# Shaping a nanobody against a Nostoc CVNH domain

The starting design is a nanobody set against the strands and adjoining loops of a CVNH domain-containing protein from Nostoc. All structures and binding changes here are computed predictions, not laboratory measurements.

Target sequence: MFRNLKNTFKIISVLSPVLLATFFIKPDVALAGRFSETCSFIFGFPADGRYQMRADCVDKAGNRKKTSIDISDYIANYNGNLAWASLGKFHESCEGIEVDDNKLKAKCKDVTGALKDTSINLDEKISNQDGVLAADF

Starting nanobody: QVQLQESGGGLVQAGGSLRLSCAASGSISRIKINGWYRQAPGKEREFVAAINRAGDTNYADSVKGRFTISRDNAKNTVYLQMNSLKPEDTAVYYCAVFLRGPDARWYWGQGTQVTVSS

The predicted pose of the binder on its target:
């Protein structure tokens, strides 16, 4: 009796706290973004004071909707590296800007003024919300 | 290096149609996207239509159902068929291409005027 209960409880107790915390919960990565899984014809377009991404995204009803988001509102250049930021305006100090599937690619100025190749995975924070592109901040 | 030549603009009455053409030459193998953009007086340049290498199309909501972008790869020419024209469509229309590679960016033609009279 005691051995069966101890083995059952010890196995369950040891696995539950560590395994649940380690394997099952990556909420920032698993719940955010992933727009490229349900969007197609993804491309970037410069506008005055902005850099816009456009795509065809599937809504909850299964229809494709044309949608856009100003990704320059959410991405900055930090010393030649693209990073997520509020009011980022990365386009003002970057060249060769391309949205390639789920990646934003550019050549961005570092603190010396030299251009560095850099990229950021837009699927980290850009999601398709019922056919509408949105940033998950 | 790409050269873009627009044609087909002009004056048309509301409800009428025009077809714009854009012939491309030079580094045309680098073209990833062909498009049309427009700029009305006192306004920012706005997206109108785009077509990719696979033939998928994207339109601004303001022109959806009225405008059609198409491409003739043998002539390296992109067209914008504009139907049911409204005075709000009055603008300079720019042919544009997105070139992939080290200098990836949009390149613009010189534009062609479209004027829709009421």
């Amino acid at each position: 009796m005691f051995r069966n209960l101890k083995n059952t409880f010890k196995i369950i107790s040891v696995l539950s706290p560590v395994l649940l915390a380690t394997f099952f919960i990556k909420p920032d990565v698993a719940l955010a973004g992933r727009f490229s899984e349900t969007c197609s014809f993804i491309f970037g377009f410069p506008a005055d004071g902005r850099y816009q991404m456009r795509a065809d995204c599937v809504d909850k009803a299964g229809n494709r909707k044309k949608t856009s988001i100003d990704i320059s509102d959410y991405i900055a250049n930090y010393n030649g590296n693209l990073a997520w930021a509020s009011l980022g305006k990365f386009h003002e100090s970057c060249e060769g800007i391309e949205v390639d599937d789920n990646k934003l690619k550019a050549k961005c100025k570092d603190v010396t003024g030299a251009l560095k190749d850099t990229s950021i995975n837009l699927d980290e924070k850009i999601s398709n919300q019922d056919g509408v592109l949105a940033a998950d901040f | 290096q790409v050269q873009l030549q627009e044609s087909g603009g002009g004056l048309v009455q509301a409800g009428g149609s025009l077809r714009l053409s854009c012939a491309a030459s030079g580094s045309i193998s680098r073209i990833k996207i062909n498009g049309w953009y427009r700029q009305a007086p006192g306004k920012e340049r706005e997206f109108v239509a785009a077509i990719n290498r696979a033939g998928d199309t994207n339109y601004a909501d303001s022109v959806k159902g009225r405008f059609t972008i198409s491409r003739d790869n043998a002539k390296n020419t992109v067209y914008l068929q504009m139907n049911s024209l409204k005075p709000e469509d009055t603008a300079v229309y720019y042919c544009a291409v997105f070139l992939r590679g080290p200098d990836a960016r949009w390149y613009w033609g010189q534009g062609t005027q479209v004027t829709v009279s009421s």

Numbering is sequential along each chain and follows no antibody scheme. Binder Ile33 in CDR1 and Asn52, Asp56 and Asn58 in CDR2 gather around target Phe41, with Ile33 and Asn58 also reaching target Phe43. Binder Tyr37 and Trp108 in the framework join Trp106 in CDR3 against target Phe45, while binder Lys32 forms a salt bridge with target Glu98.

Each variant is made from, and compared with, the working design, the best one so far.

## 1. Asn52→Ser

What does a shorter polar side chain do in CDR2?

Prediction: Asn52→Ser brings a large predicted loss. Asparagine rests against target Phe41, and serine may be too short to do so. The variant cannot be placed reliably, so its contacts are unknown.

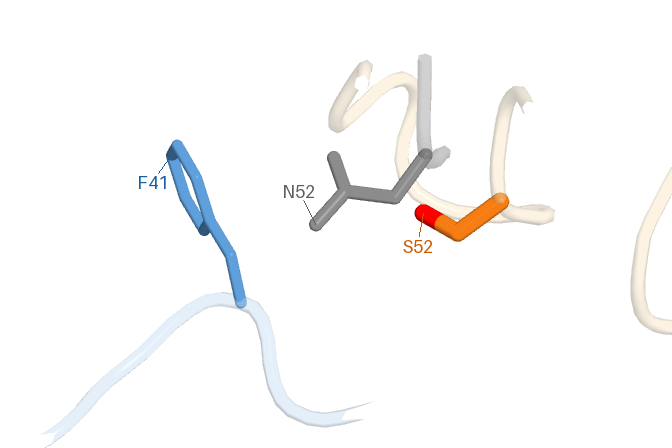
Asn52→Ser beside target Phe41, with the old side chain gray, the new one orange and the target blue. Throughout, dashed lines are the polar contacts of just the one model drawn; a bond that most other predictions lack is treated as absent in the text.

## 2. Tyr59→Ile

How does a branched side chain compare with this CDR2 ring?

Prediction: Tyr59→Ile gives a predicted gain and enters the working design. Both residues only graze target Arg54 and Lys66, so the contacts do not explain the improvement.

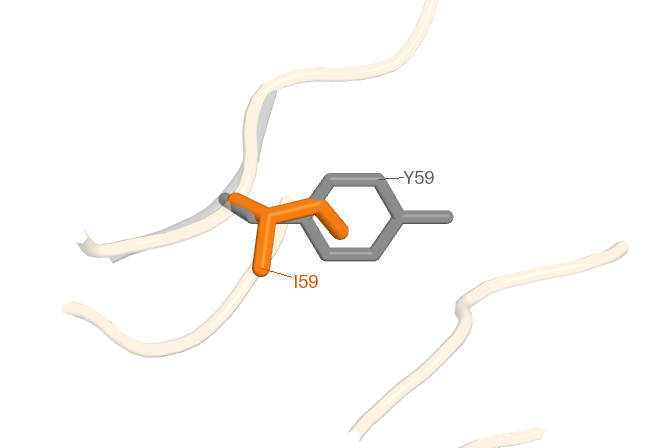
Tyr59→Ile, with no target residue near enough to draw.

## 3. Asn58→Tyr

What happens when a ring replaces this CDR2 amide?

Prediction: Asn58→Tyr is predicted to be severely damaging. Asparagine lies against target Phe41 and Phe43 and hydrogen-bonds to target Arg54. Tyrosine may crowd that space, though the variant has no dependable modelled position.

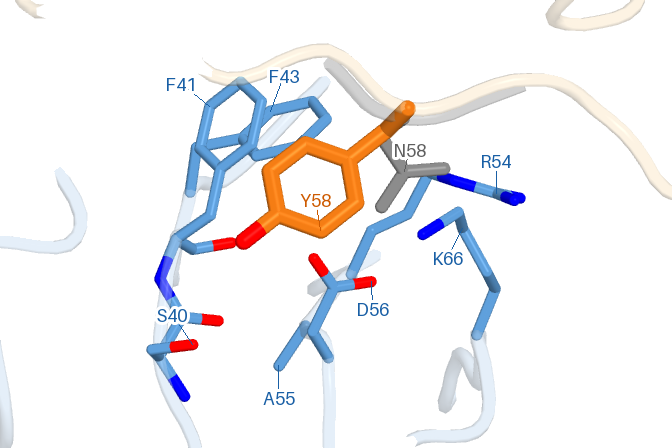
Asn58→Tyr overlaid on the earlier pose, near target Phe41, Phe43, Arg54 and Lys66.

## 4. Ile59→Asp

What does a negative charge do at binder position 59?

Prediction: Ile59→Asp is predicted to be advantageous and is carried forward. Where isoleucine hardly reaches the target, aspartate rests against target Lys66, forms a salt bridge with it and makes a backbone hydrogen bond to target Arg54. An acid plausibly suits this basic patch.

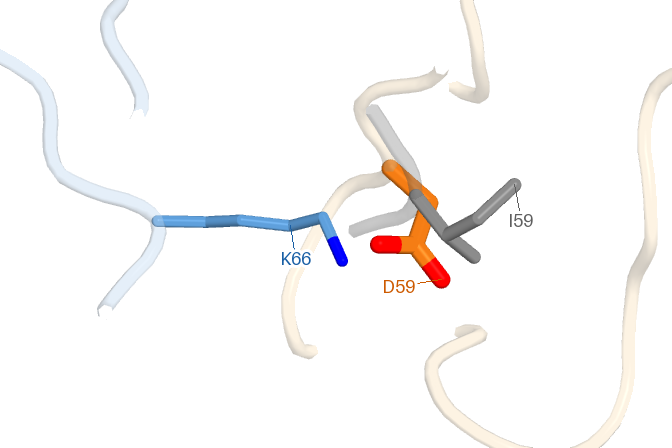
Ile59→Asp beside target Lys66.

## 5. Asn58→Tyr

How does tyrosine fare with binder Asp59 next door?

Prediction: Asn58→Tyr again produces a large predicted loss. Tyrosine touches target Phe41, Arg54 and Lys66 but gives up asparagine's contact with target Phe43. Binder positions 58 and 59 both lose their hydrogen bonds to target Arg54, which may contribute in this setting.

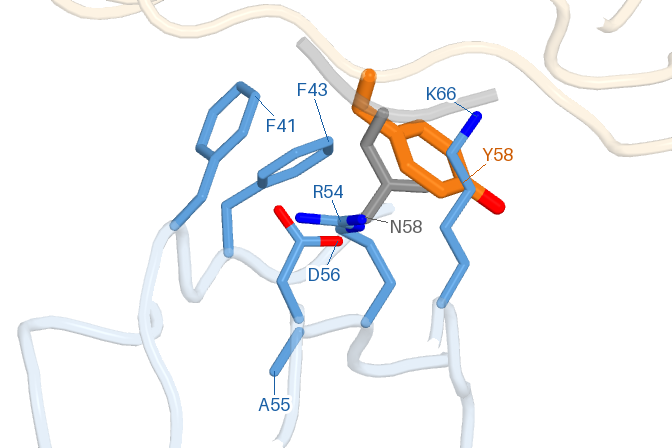
Asn58→Tyr among target Phe41, Phe43, Arg54 and Lys66.

## 6. Ile33→Tyr and Thr57→Trp

What follows from adding rings to CDR1 and CDR2?

Prediction: Ile33→Tyr with Thr57→Trp is predicted to be strongly damaging. Tyrosine keeps isoleucine's contacts with target Phe41 and Phe43 and hydrogen-bonds to the backbone of target Ile42. Tryptophan leans on target Lys66, which threonine only brushes.

Binder Asp61 gains a salt bridge to target Arg54, but binder Asp59 loses its own to Lys66, and binder Trp106 leaves target Pro46. Neither substitution can be blamed alone.

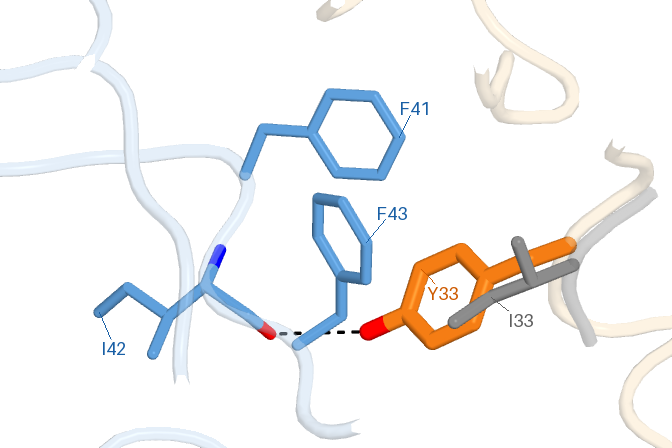
Ile33→Tyr beside target Phe41, Ile42 and Phe43.

## 7. Thr57→Trp and Phe98→His

What if that tryptophan accompanies a histidine in CDR3?

Prediction: Thr57→Trp with Phe98→His gives a predicted loss. Tryptophan again reaches target Lys66, and histidine, like phenylalanine, lies against target Glu98. Binder Lys32 loses a salt bridge that the working design makes with target Asp100, a possible cost that cannot be assigned to either substitution.

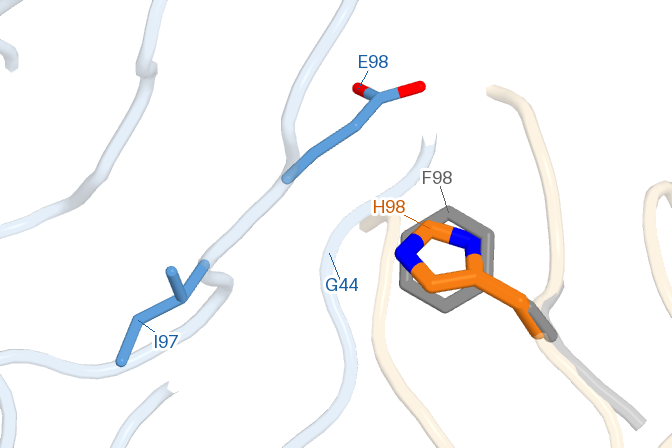
Phe98→His near target Gly44, Ile97 and Glu98.

## 8. Ile33→Phe

How does a plain aromatic ring behave in CDR1?

Prediction: Ile33→Phe is predicted to be damaging. Both side chains meet target Phe41 and Phe43, so the contacts offer no clear explanation. The bulkier ring may fit less comfortably in this pose.

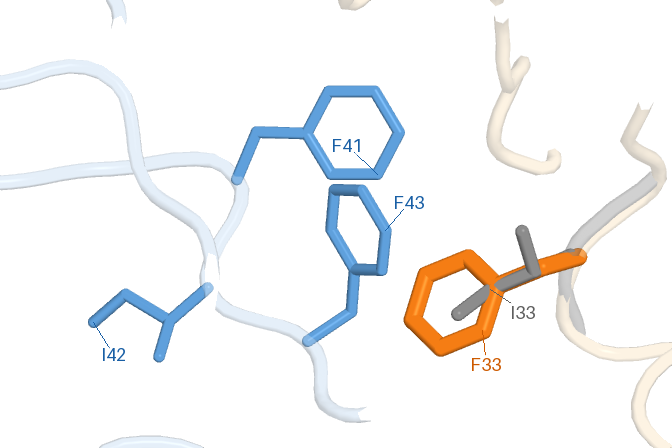
Ile33→Phe beside target Phe41, Ile42 and Phe43.

## 9. Thr57→Trp and Pro102→Asp

What comes of pairing the CDR2 tryptophan with a CDR3 acid?

Prediction: Thr57→Trp with Pro102→Asp is predicted to be tolerated, leaving the working design unchanged. Tryptophan settles on target Lys66, while aspartate, like proline, only skims target Lys107. Binder Asn58 gains a hydrogen bond to the backbone of target Ala55. Binder Asp59 loses its salt bridge, which suggests that this bridge is dispensable.

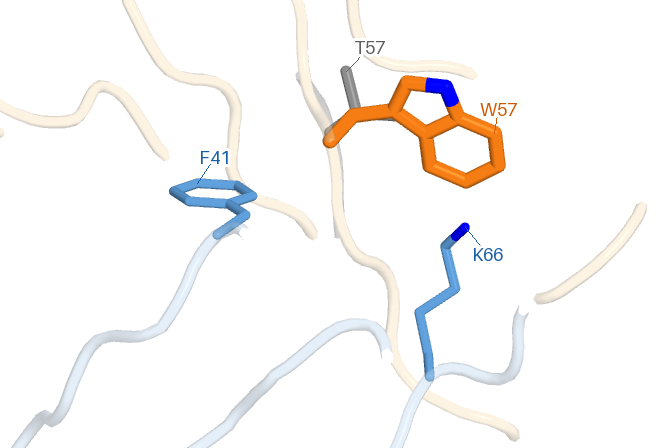
Thr57→Trp near target Phe41 and Lys66.

## 10. Phe98→Tyr

What difference does one hydroxyl make in CDR3?

Prediction: A large predicted loss follows Phe98→Tyr. The ring stays against target Glu98 and adds a hydrogen bond to the backbone of target Ile97. These contacts do not account for the loss, and they show why a new hydrogen bond alone is weak evidence of improvement.

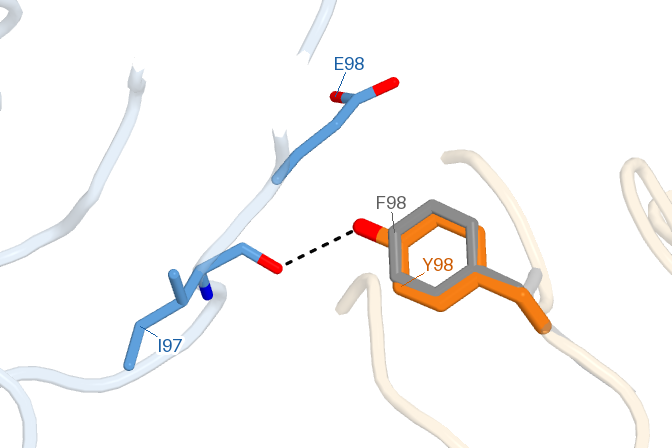
Phe98→Tyr beside target Ile97 and Glu98.

## 11. Pro102→Ala

Does the CDR3 proline matter?

Prediction: Pro102→Ala is predicted to be neutral and is not kept. Either residue makes only glancing contact with target Lys107, and the loop appears not to depend on proline's rigidity here.

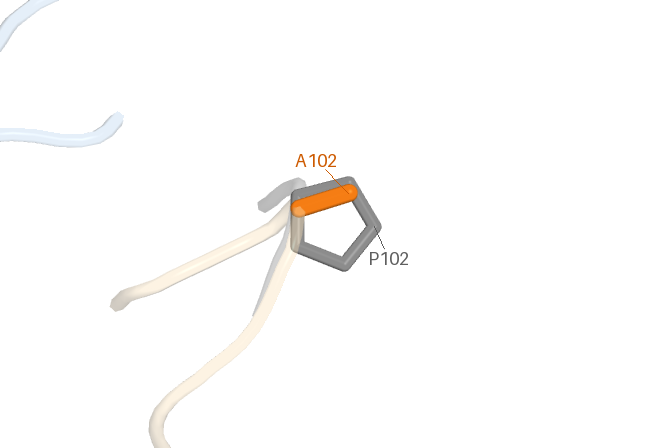
Pro102→Ala, with no target residue near enough to draw.

## 12. Asp103→Glu

What does lengthening the neighbouring acid do?

Prediction: Asp103→Glu leaves predicted binding about the same and is not adopted. Aspartate scarcely reaches target Lys107, and glutamate finds no consistent partner, as might be expected at the interface's edge.

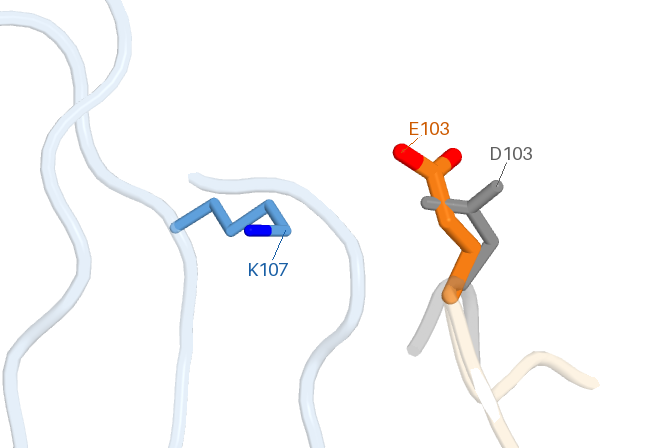
Asp103→Glu near target Lys107.

## 13. Ile33→Tyr and Asn58→Asp

How does a CDR1 tyrosine combine with a CDR2 acid?

Prediction: Ile33→Tyr with Asn58→Asp is predicted to be tolerated, and the working design stands. Both positions keep their packing on target Phe41 and Phe43. Tyrosine adds a hydrogen bond to the backbone of target Ile42, and aspartate turns the hydrogen bond with target Arg54 into a salt bridge.

Binder Thr57 gains a backbone hydrogen bond to target Lys66, while binder Asp59 loses its polar links to Arg54 and Lys66. These changes may roughly cancel.

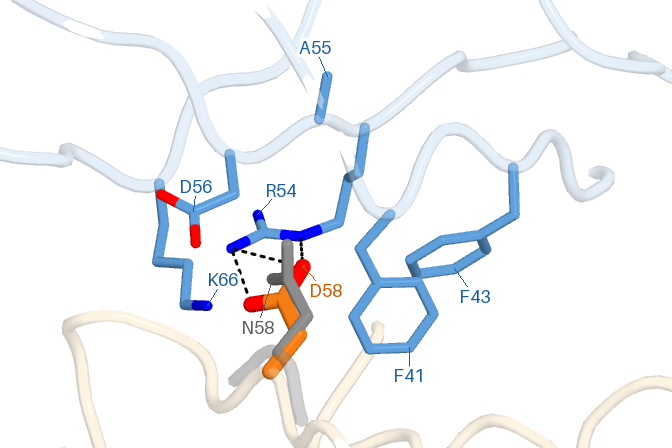
Asn58→Asp among target Phe41, Phe43, Arg54 and Lys66.

## 14. Ile33→Phe and Asn58→Tyr

What happens when these two rings arrive together?

Prediction: Ile33→Phe with Asn58→Tyr yields a predicted gain and becomes the working design. Phenylalanine adds target Ile42 to isoleucine's contacts with Phe41 and Phe43. Tyrosine gives up target Phe43 and the hydrogen bond to target Arg54, lying instead against target Phe41, Phe45, Arg54 and Lys66.

The nanobody also shifts. Its Asp56 forms a salt bridge with target Arg64, despite nearing the target's own Asp56, and its Phe98 meets target Asp100. Binder Lys32 loses its bridge to target Glu98, and binder Tyr37 and Glu44 stop packing on target Phe45 and Asp48, respectively. Each substitution alone is predicted to be damaging, so the gain probably depends on a pose that the two support together.

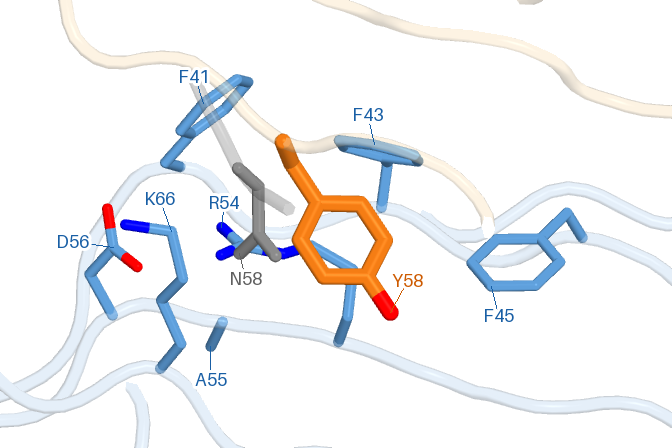
Asn58→Tyr among target Phe41, Phe43, Phe45, Arg54 and Lys66.

## 15. Phe33→Ile and Tyr58→Asp

How do isoleucine and aspartate compare with the two rings?

Prediction: Phe33→Ile with Tyr58→Asp makes little predicted difference, so the rings stay. Isoleucine retains only target Phe43. Aspartate keeps target Phe41 and Lys66, leaves Phe45 and forms a salt bridge with Arg54.

The pose moves again, restoring the contacts of binder Tyr37 and Glu44 and bringing binder Phe47 onto target Arg54. Binder Asp56 and Phe98 lose their new partners. This looks like an alternative fit of similar quality.

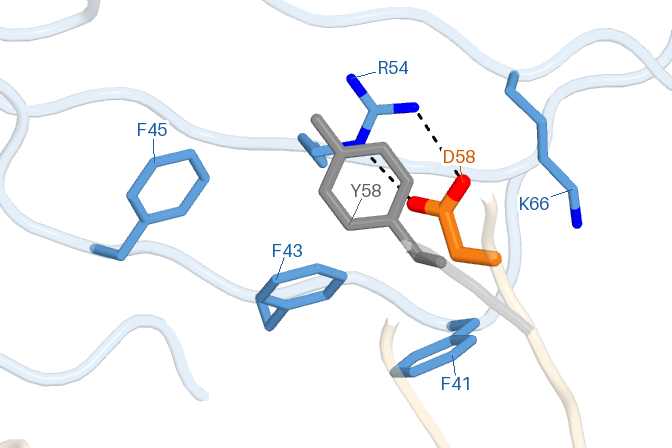
Tyr58→Asp among target Phe41, Phe43, Phe45, Arg54 and Lys66.

## 16. Asp103→Pro and Arg105→Lys

What do a proline and a different basic residue do in CDR3?

Prediction: Asp103→Pro with Arg105→Lys causes a large predicted loss. In the working design, aspartate brushes target Lys105 and arginine lies against target Glu98. The variant has no trustworthy placement. Proline may distort the loop, or lysine may replace arginine poorly, but the effects cannot be separated.

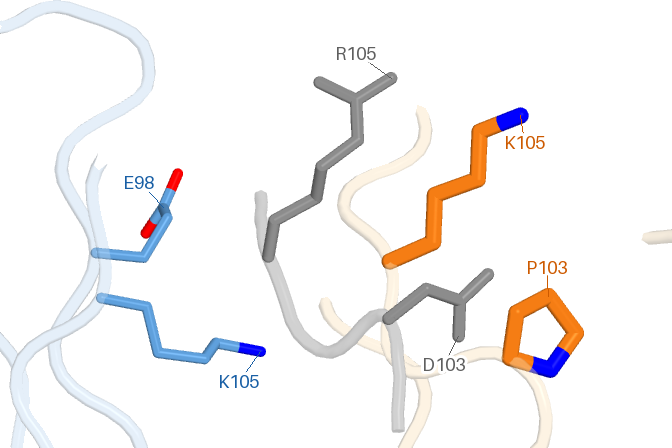
Asp103→Pro and Arg105→Lys overlaid on the earlier pose, near target Glu98 and Lys105.

## The final design

The best design overall is variant 14, which carries Ile33→Phe, Asn58→Tyr and Tyr59→Asp. It shows a large predicted gain over the start, and its interface is modelled with confidence.

Final nanobody: QVQLQESGGGLVQAGGSLRLSCAASGSISRIKFNGWYRQAPGKEREFVAAINRAGDTYDADSVKGRFTISRDNAKNTVYLQMNSLKPEDTAVYYCAVFLRGPDARWYWGQGTQVTVSS

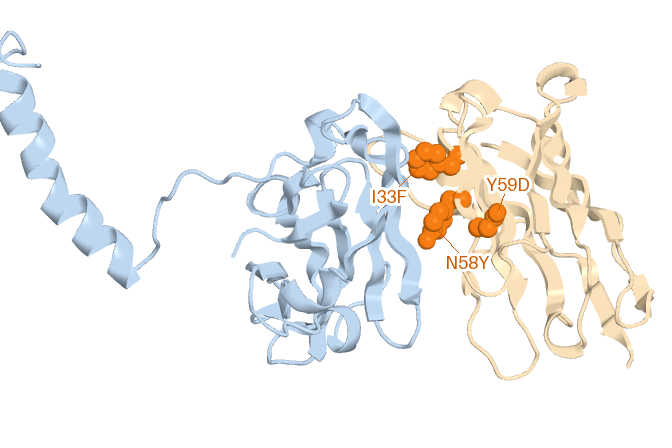
The final complex, with the target pale blue, the binder pale orange and side chains that differ from the start as orange spheres.

## What this target wants

The predictions favor hydrophobic cover for target Phe41, Phe43 and Phe45, supplied largely by binder Phe33, Phe47, Ala50, Tyr58 and Trp106. Binder positions 33 and 58 are best chosen together: phenylalanine with tyrosine, or isoleucine with aspartate. Binder position 52, also against Phe41, favors asparagine over serine.

Charge pairs flank this core, with binder Lys32 meeting target Asp100 and Asp101, and binder Asp56 meeting target Arg64. Aspartate is the favored residue of those tried at binder position 59, although it is not a main contact in the final pose. In CDR3, binder Phe98 and Arg105 rest on target Asp100 and Glu98, while binder Ala104 and Trp106 make backbone hydrogen bonds to target Lys105 and Glu98. Binder positions 102 and 103 tolerate some change.

In the binder, the predictions argue against introducing Phe33 or Tyr58 without the other, adding a hydroxyl to Phe98, or combining Pro103 with Lys105.